An isoleucine on one of the target's strands marked the binding site: in the starting design, side chains from successive turns of the binder's helix converged on it. The target was a bacterial spore germination immunoglobulin-like domain-containing protein from Mesorhizobium, and the binder was a 94-residue minibinder. All structures and binding outcomes here were predicted by computation, and none was measured.

Target: MEVTVRGTLPVGDTTENVTYFILDTAKRAIVGQVILPKAVPRSLAVSLTVKVPSTAGSLAIGTFDDGGNFQVASFLRVEIPAVDPSADRSDGAVGPSGR

Starting binder: SFEEIEPGRKRRLLEDFDINGKYRLRLYEIREEDDDGNIKYIFKAIVYDVDPETGEEDPVQNVQFEHDDENEYDEVLKIFYNEADDMIEKLKND

The two are predicted to dock like this:
């Protein structure tokens, strides 16, 4: 299963990178990870995809603090592929197919 | 050096890293140009898992940054390469 993460990186004056973990919140299991800049000097849109095991349920992206607690990265969103197989993304196909 | 991959979208390879024979990391610049000549700049890193028996590459992760301001090009490129360095180190340790 391929999941998409989108967001806008925080503004700051640093070149540090951070490892973000993708967590299956129901199973409390790490299913993926990505490295992203901690901050950027200007607002910068980021998009990424990660291949994860086939999983139903809620996914979150974030970091673990010193106590081992998961901290959600609120500037990022995990997008799970929709189950809708519709072709309505194609303007031509939507029109002729009676929709 | 740019090659058209789709109408209005062209790509060039910036770097191609082999990581322990297990992963491949390719860095690309992609430019998307609309009919008015506006250009979107995209830097994309693709990680591939490499089959040790066949050498076949399976893309397992990508990360991209995008911007539309030519004045940001060098700064965003530096950010991109700084991230790629950390991706390489992580993959080497995997």
């Amino acid at each position: 299963m391929e999941v998409t993460v989108r967001g806008t990186l925080p503004v700051g004056d640093t070149t540090e990178n951070v490892t973000y973990f993708i967590l299956d919140t129901a199973k409390r299991a790490i299913v993926g990870q990505v490295i992203l800049p901690k901050a950027v000097p200007r607002s910068l849109a980021v998009s990424l995809t990660v291949k994860v095991p086939s999983t139903a349920g809620s996914l979150a992206i974030g970091t673990f603090d010193d106590g081992g607690n998961f901290q959600v990265a609120s500037f990022l969103r995990v997008e799970i592929p929709a189950v809708d197989p519709s072709a309505d993304r194609s303007d031509g196909a939507v029109g002729p197919s009676g929709r | 050096s740019f090659e058209e991959i789709e109408p209005g979208r062209k790509r060039r390879l910036l770097e191609d890293f082999d990581i322990n024979g297990k992963y491949r990391l390719r860095l690309y610049e992609i430019r998307e140009e609309d009919d008015d000549g506006n250009i979107k700049y995209i830097f994309k890193a693709i990680v591939y898992d490499v089959d040790p028996e066949t050498g076949e590459e399976d893309p397992v992760q990508n990360v991209q940054f995008e911007h539309d301001d030519e004045n940001e090009y060098d700064e965003v490129l530096k950010i991109f390469y700084n991230e790629a360095d950390d991706m390489i180190e992580k993959l080497k340790n995997d």

That isoleucine was Ile35. The binder's helix also covered target Pro37 and the loop from Val40 to Leu44, while its fifth strand paired with the target strand running from Ala45. Each mutant was compared with the template, meaning the best design up to that point.

## Mutant 1: P59F

Binder Pro59, in strand 5, only grazed target Lys51. Following P59F, the binder was predicted to bind more tightly, and this mutant became the template. Phe59 lay against target Glu2, Thr49 and Arg89. The pose shifted, trading the salt bridge from binder Asp58 to target Lys51 for one from binder Lys44 to target Asp88. The aromatic ring probably covered surface that proline could not reach.

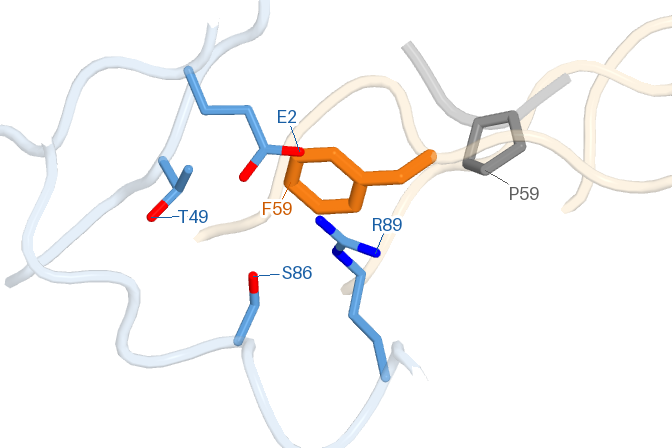
P59F, with the old side chain in gray, the new in orange, and target Glu2, Thr49, Ser86 and Arg89 in blue. Dashes in these pictures mark polar contacts in a single prediction; the text counts only contacts that most of the models share.

## Mutant 2: F59K/H67M

This pair replaced that ring and binder His67, which brushed target Leu44. The substitutions reduced predicted affinity. Lys59 scarcely reached target Lys51, Met67 found no lasting partner, and the pose moved. Lost aromatic packing was a likely cause, though neither change was tested alone.

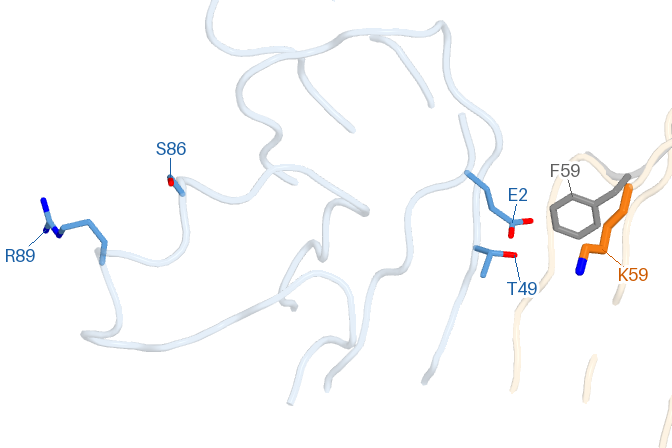
F59K, shown with target Glu2, Thr49 and Arg89.

## Mutant 3: E75K

Glu75, on the binder's helix, rested against target Pro41. What E75K did was weaken modelled binding. The lysine kept no steady contact, perhaps because its positive charge was unwelcome near target Arg42.

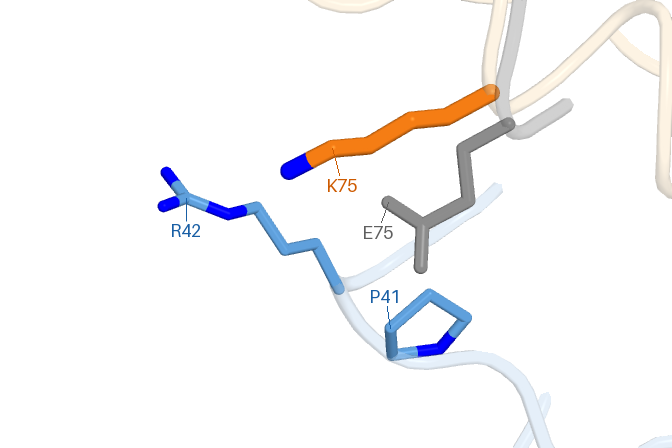
E75K beside target Pro41 and Arg42.

## Mutant 4: K44E

Binder Lys44, in strand 4, paired with target Asp88 and hydrogen-bonded to the backbone of target Pro85. For the K44E mutant, computed binding persisted about unchanged, and the template was kept. Glu44 lost these contacts and the pose shifted, suggesting that this link to the target's tail contributed little.

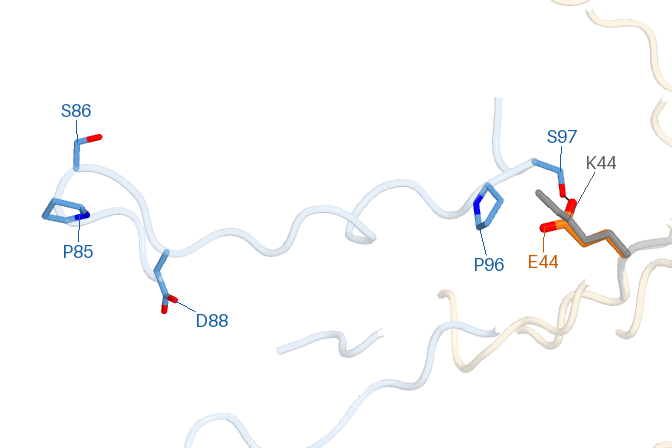
K44E with target Pro85, Ser86 and Asp88.

## Mutant 5: Q61R

Binder Gln61, in strand 5, hydrogen-bonded to the backbone of target Gln33 and touched target Val50. Following Q61R, the binder was expected to bind far less tightly. Arginine only skimmed these residues, and the helix lost some packing on target Gln33 and Ile35. New contacts with target Asp91 did not compensate. The longer, charged side chain probably could not reproduce glutamine's fit.

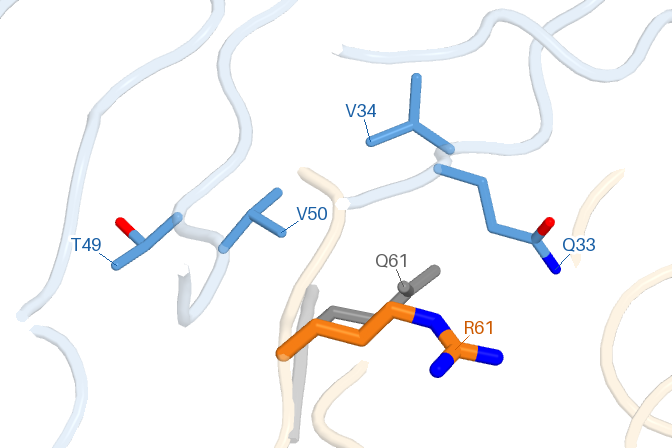
Q61R among target Gln33, Val34, Thr49 and Val50.

## Mutant 6: E83R

Glu83, on the binder's helix, leaned on target Ile35. The E83R substitution sharply reduced predicted affinity. The binder could not be placed reliably, so no new contacts could be read. A long, positive side chain may have suited this largely nonpolar patch poorly.

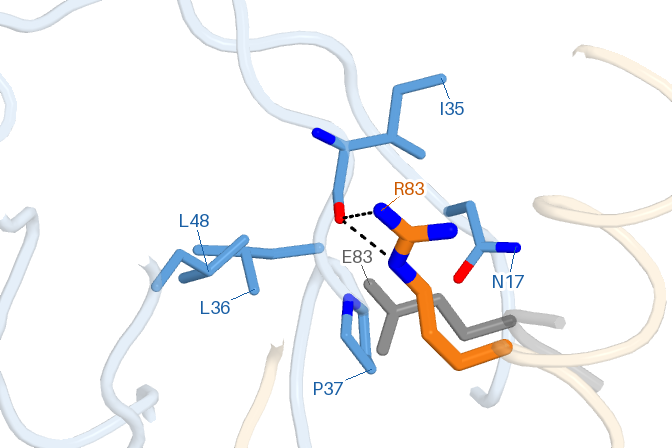
E83R with target Ile35, Leu36 and Pro37.

## Mutant 7: E66P

Binder Glu66, in strand 5, shared a backbone hydrogen bond with target Ala45. The effect of E66P was a large loss of modelled binding, with no trustworthy pose. Proline lacks an amide hydrogen and constrains the backbone, so it probably disrupted the strand pairing.

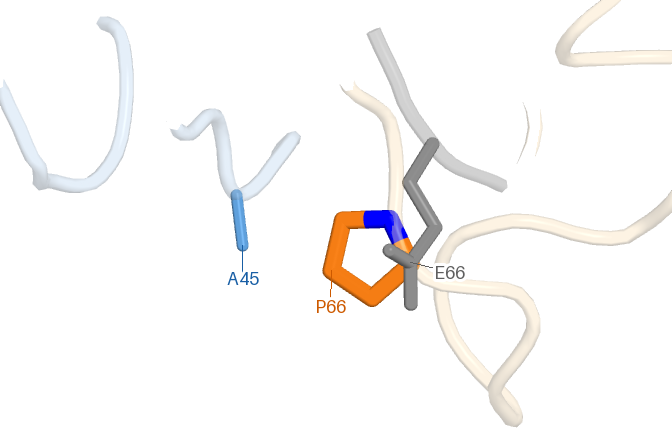
E66P next to target Ala45.

## Mutant 8: V60D

Binder Val60 joined the same pairing through a backbone hydrogen bond with target Lys51. For the V60D mutant, predicted binding deteriorated greatly, and the arrangement of the complex became uncertain. Valine favors strand geometry much more than aspartate does, which could explain how a side chain upset a backbone contact.

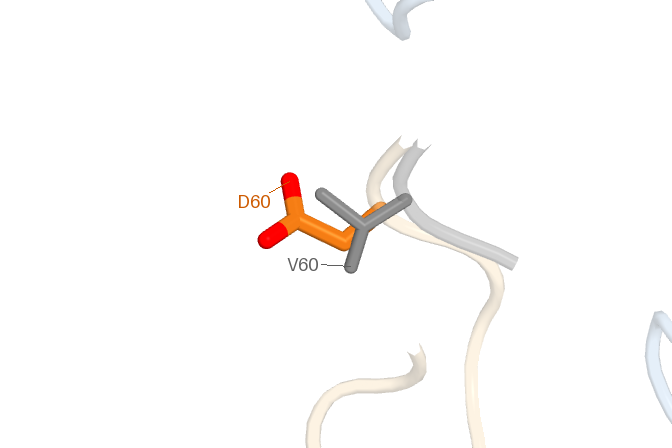
V60D, with no target residue near enough to be drawn.

## Mutant 9: I30V/K90R

Binder Ile30, in strand 3, hardly met target Asp88, while Lys90 on the helix lay across target Gln33 and Ile35. Following I30V/K90R, the binder was predicted to bind far less tightly. Val30 had no stable contact, Arg90 retained only Ile35, and binder Val60 lost its backbone bond to target Lys51. Frayed pairing may have mattered, but neither substitution could be singled out.

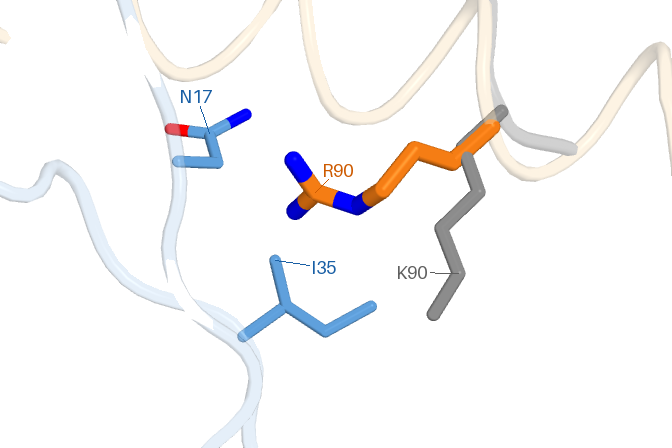
K90R near target Asn17 and Ile35, with the old binder laid onto the new pose.

## Mutant 10: N62S/H67F

In binder strand 5, Asn62 held target Thr49 through both backbone and side chain, and His67 lightly touched target Leu44. The N62S/H67F substitutions enhanced predicted affinity, and both entered the template. Ser62 kept the backbone pairing, Phe67 settled on Leu44, and binder Val63 regained contact with target Leu48. Better hydrophobic packing was a plausible reason, although the share of each change remained unknown.

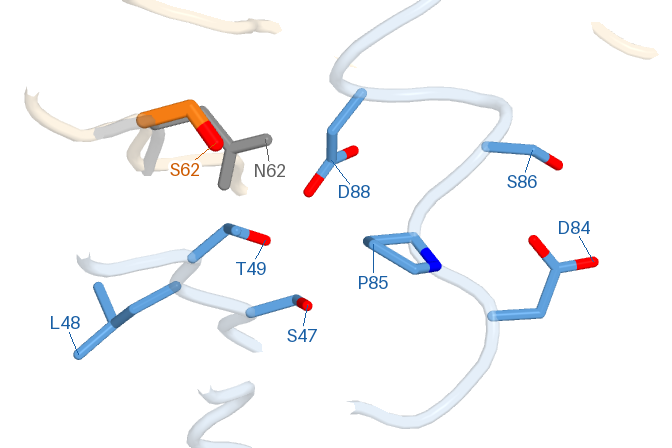
N62S alongside target Ser47, Leu48 and Thr49.

## Mutant 11: E83W

Binder Glu83 still rested on target Ile35. What E83W did was reduce computed binding. Tryptophan contacted target Ile35 and Leu36 and hydrogen-bonded to the Ile35 backbone, but binder Gln61, Asn82 and Asp86 lost contacts with target Val50, Asn17 and Ile35, respectively. The bulky ring seemed to make room at its neighbors' expense.

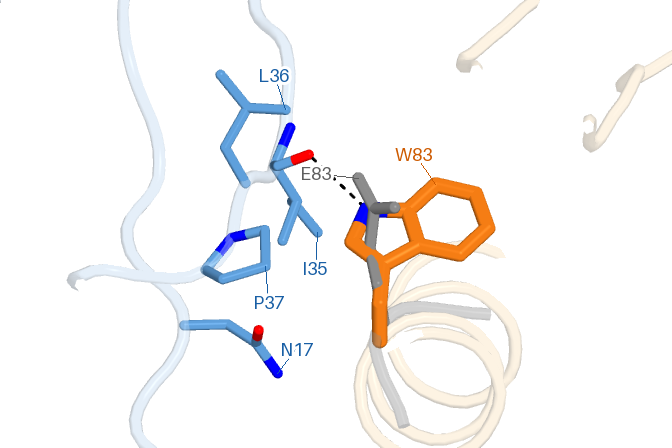
E83W facing target Asn17, Ile35, Leu36 and Pro37.

## Mutant 12: M87S

Binder Met87, a helical turn further on, also touched target Ile35. For the M87S mutant, predicted binding stayed about level, and the substitution was not retained. Serine barely reached Ile35, so the methionine's packing appeared dispensable.

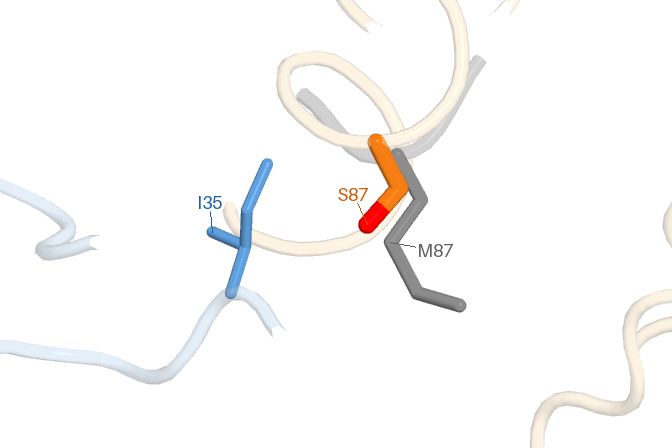
M87S near target Ile35.

## Mutant 13: E6A

Binder Glu6, in strand 1, had no regular contact with the target. Following E6A, the binder was expected to bind about as tightly as the template, which stayed in place. Alanine made no contact either, as suited a position outside the interface.

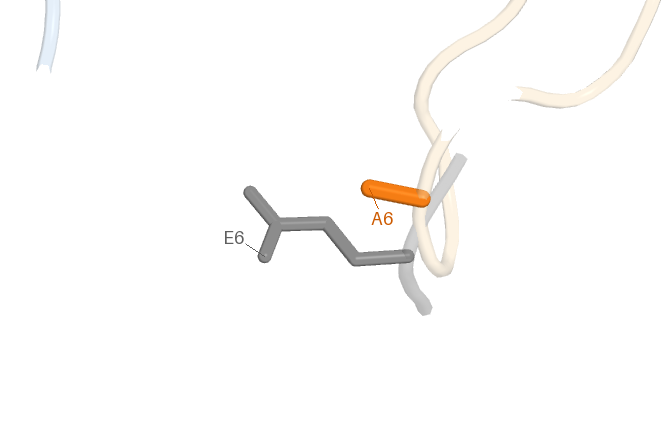
E6A, with no target residue within drawing distance.

## Mutant 14: K44R/K90N

Binder Lys44 formed a salt bridge with target Asp88, while binder Lys90 lay on target Gln33 and Ile35 and hydrogen-bonded to the former. K44R/K90N was roughly neutral for predicted affinity and was not carried forward. Arg44 only brushed target Asp91 through Val94, and Asn90 kept Ile35. Both lysines seemed replaceable, unless opposing effects had cancelled.

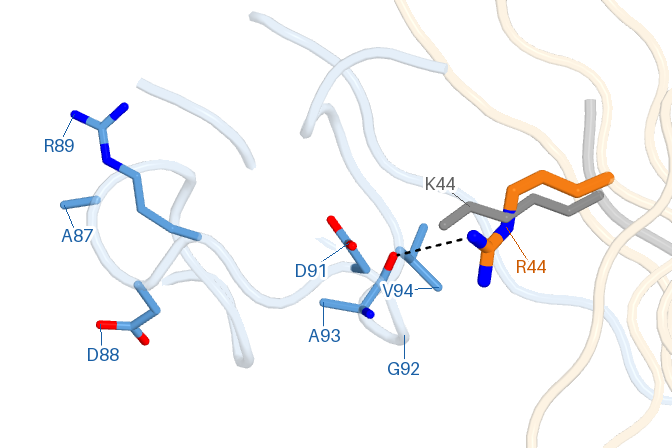
K44R with the target stretch around Asp88 and Asp91.

## Mutant 15: E83M

Binder Glu83 placed a charged side chain against target Ile35. What E83M did was boost modelled binding, and this mutant became the template. In a shifted pose, methionine spread over target Ile35, Leu36 and Pro37. Being nonpolar and flexible, it probably matched the patch without the charge of glutamate or arginine or the rigid bulk of tryptophan.

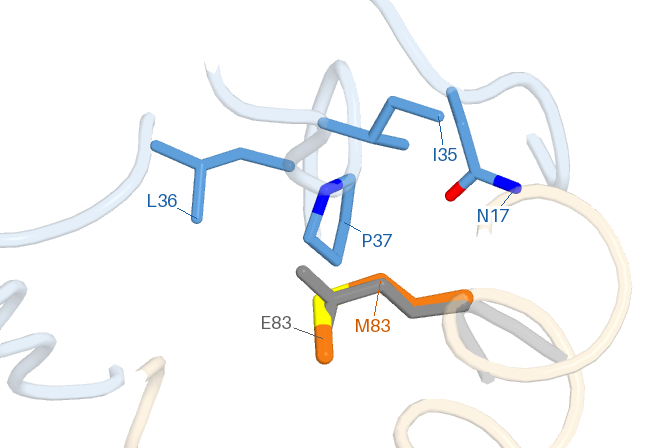
E83M with target Asn17, Ile35, Leu36 and Pro37.

## Mutant 16: F59N/V63Y

In binder strand 5, Phe59 covered target Glu2 and Thr49, and Val63 met target Leu48. For the F59N/V63Y mutant, predicted binding deteriorated severely. Asn59 gave up the ring's packing and made a backbone hydrogen bond to target Lys51. Tyr63 reached target Val34, Leu36, Leu48 and the Ile35 backbone, but binder Phe67 left target Leu44. The missing ring, crowding by tyrosine, or both could have been responsible.

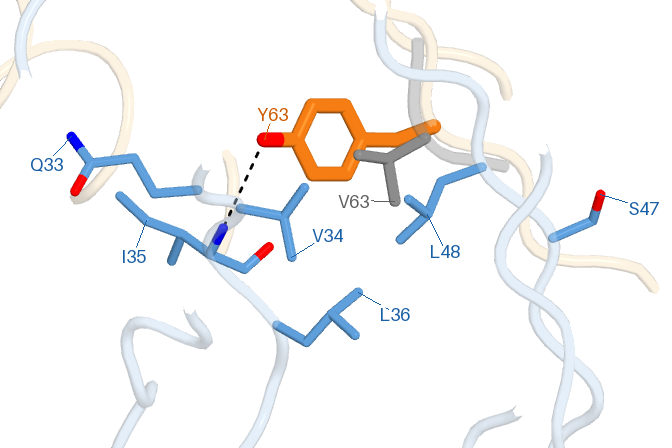
V63Y among target Val34, Ile35, Leu36 and Leu48, with the old binder laid onto the new pose.

## Mutant 17: F65A

Binder Phe65, in strand 5, nestled against target Pro37, Leu44 and Val46. Following F65A, the binder was predicted to bind less tightly. Alanine reached only Leu44, probably leaving a gap in this hydrophobic cluster.

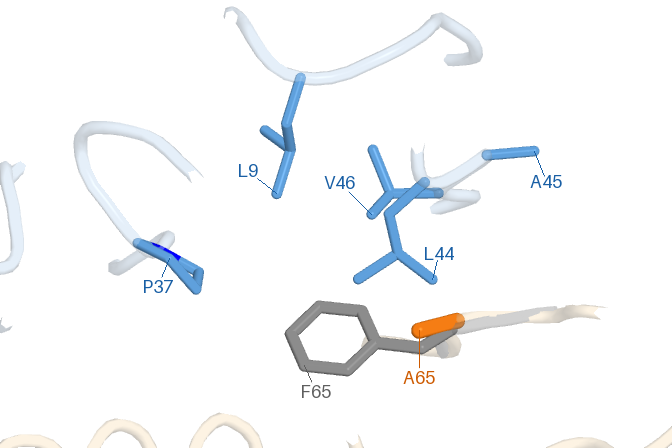
F65A with target Leu9, Pro37, Leu44 and Val46.

## What the target wanted

The best design overall carried P59F/N62S/H67F/E83M. It ranked far above the start in predicted binding, and its interface was modelled with confidence.

Final binder: SFEEIEPGRKRRLLEDFDINGKYRLRLYEIREEDDDGNIKYIFKAIVYDVDPETGEEDFVQSVQFEFDDENEYDEVLKIFYNMADDMIEKLKND

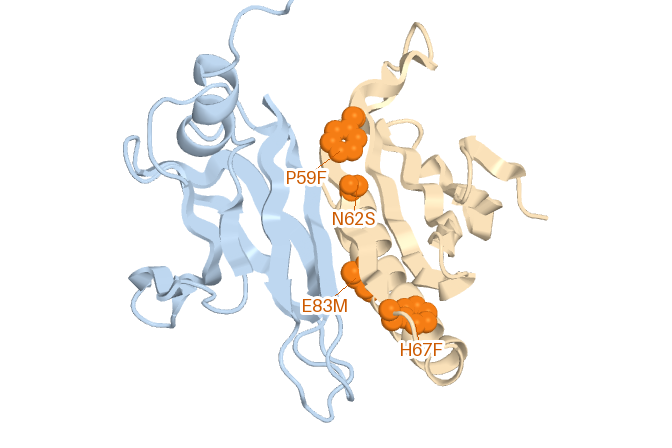
The final complex, with the target in pale blue, the binder in pale orange, and side chains that differ from the start as orange spheres.

The predictions favored an unbroken binder strand whose positions 60, 62, 64 and 66 paired with the backbone of target Lys51, Thr49, Ser47 and Ala45. Along it, they favored phenylalanine at 59 over target Glu2 and Thr49, glutamine at 61 toward target Gln33, and phenylalanine at 65 against target Pro37, Leu44 and Val46. Binder Ser62 and Phe67 were supported only as a pair. On the helix, the preference was for a flexible, nonpolar side chain at 83 against target Ile35, and for glutamate over lysine at 75.

They disfavored proline at binder position 66, aspartate at 60, arginine at 61 or 83, tryptophan at 83, and alanine at 65. Binder positions 6, 44 and 87 tolerated the substitutions tried, and contacts with the target's tail appeared to matter little. Extra contacts from a bulky side chain did not ensure better predicted binding when the surrounding interface lost its own.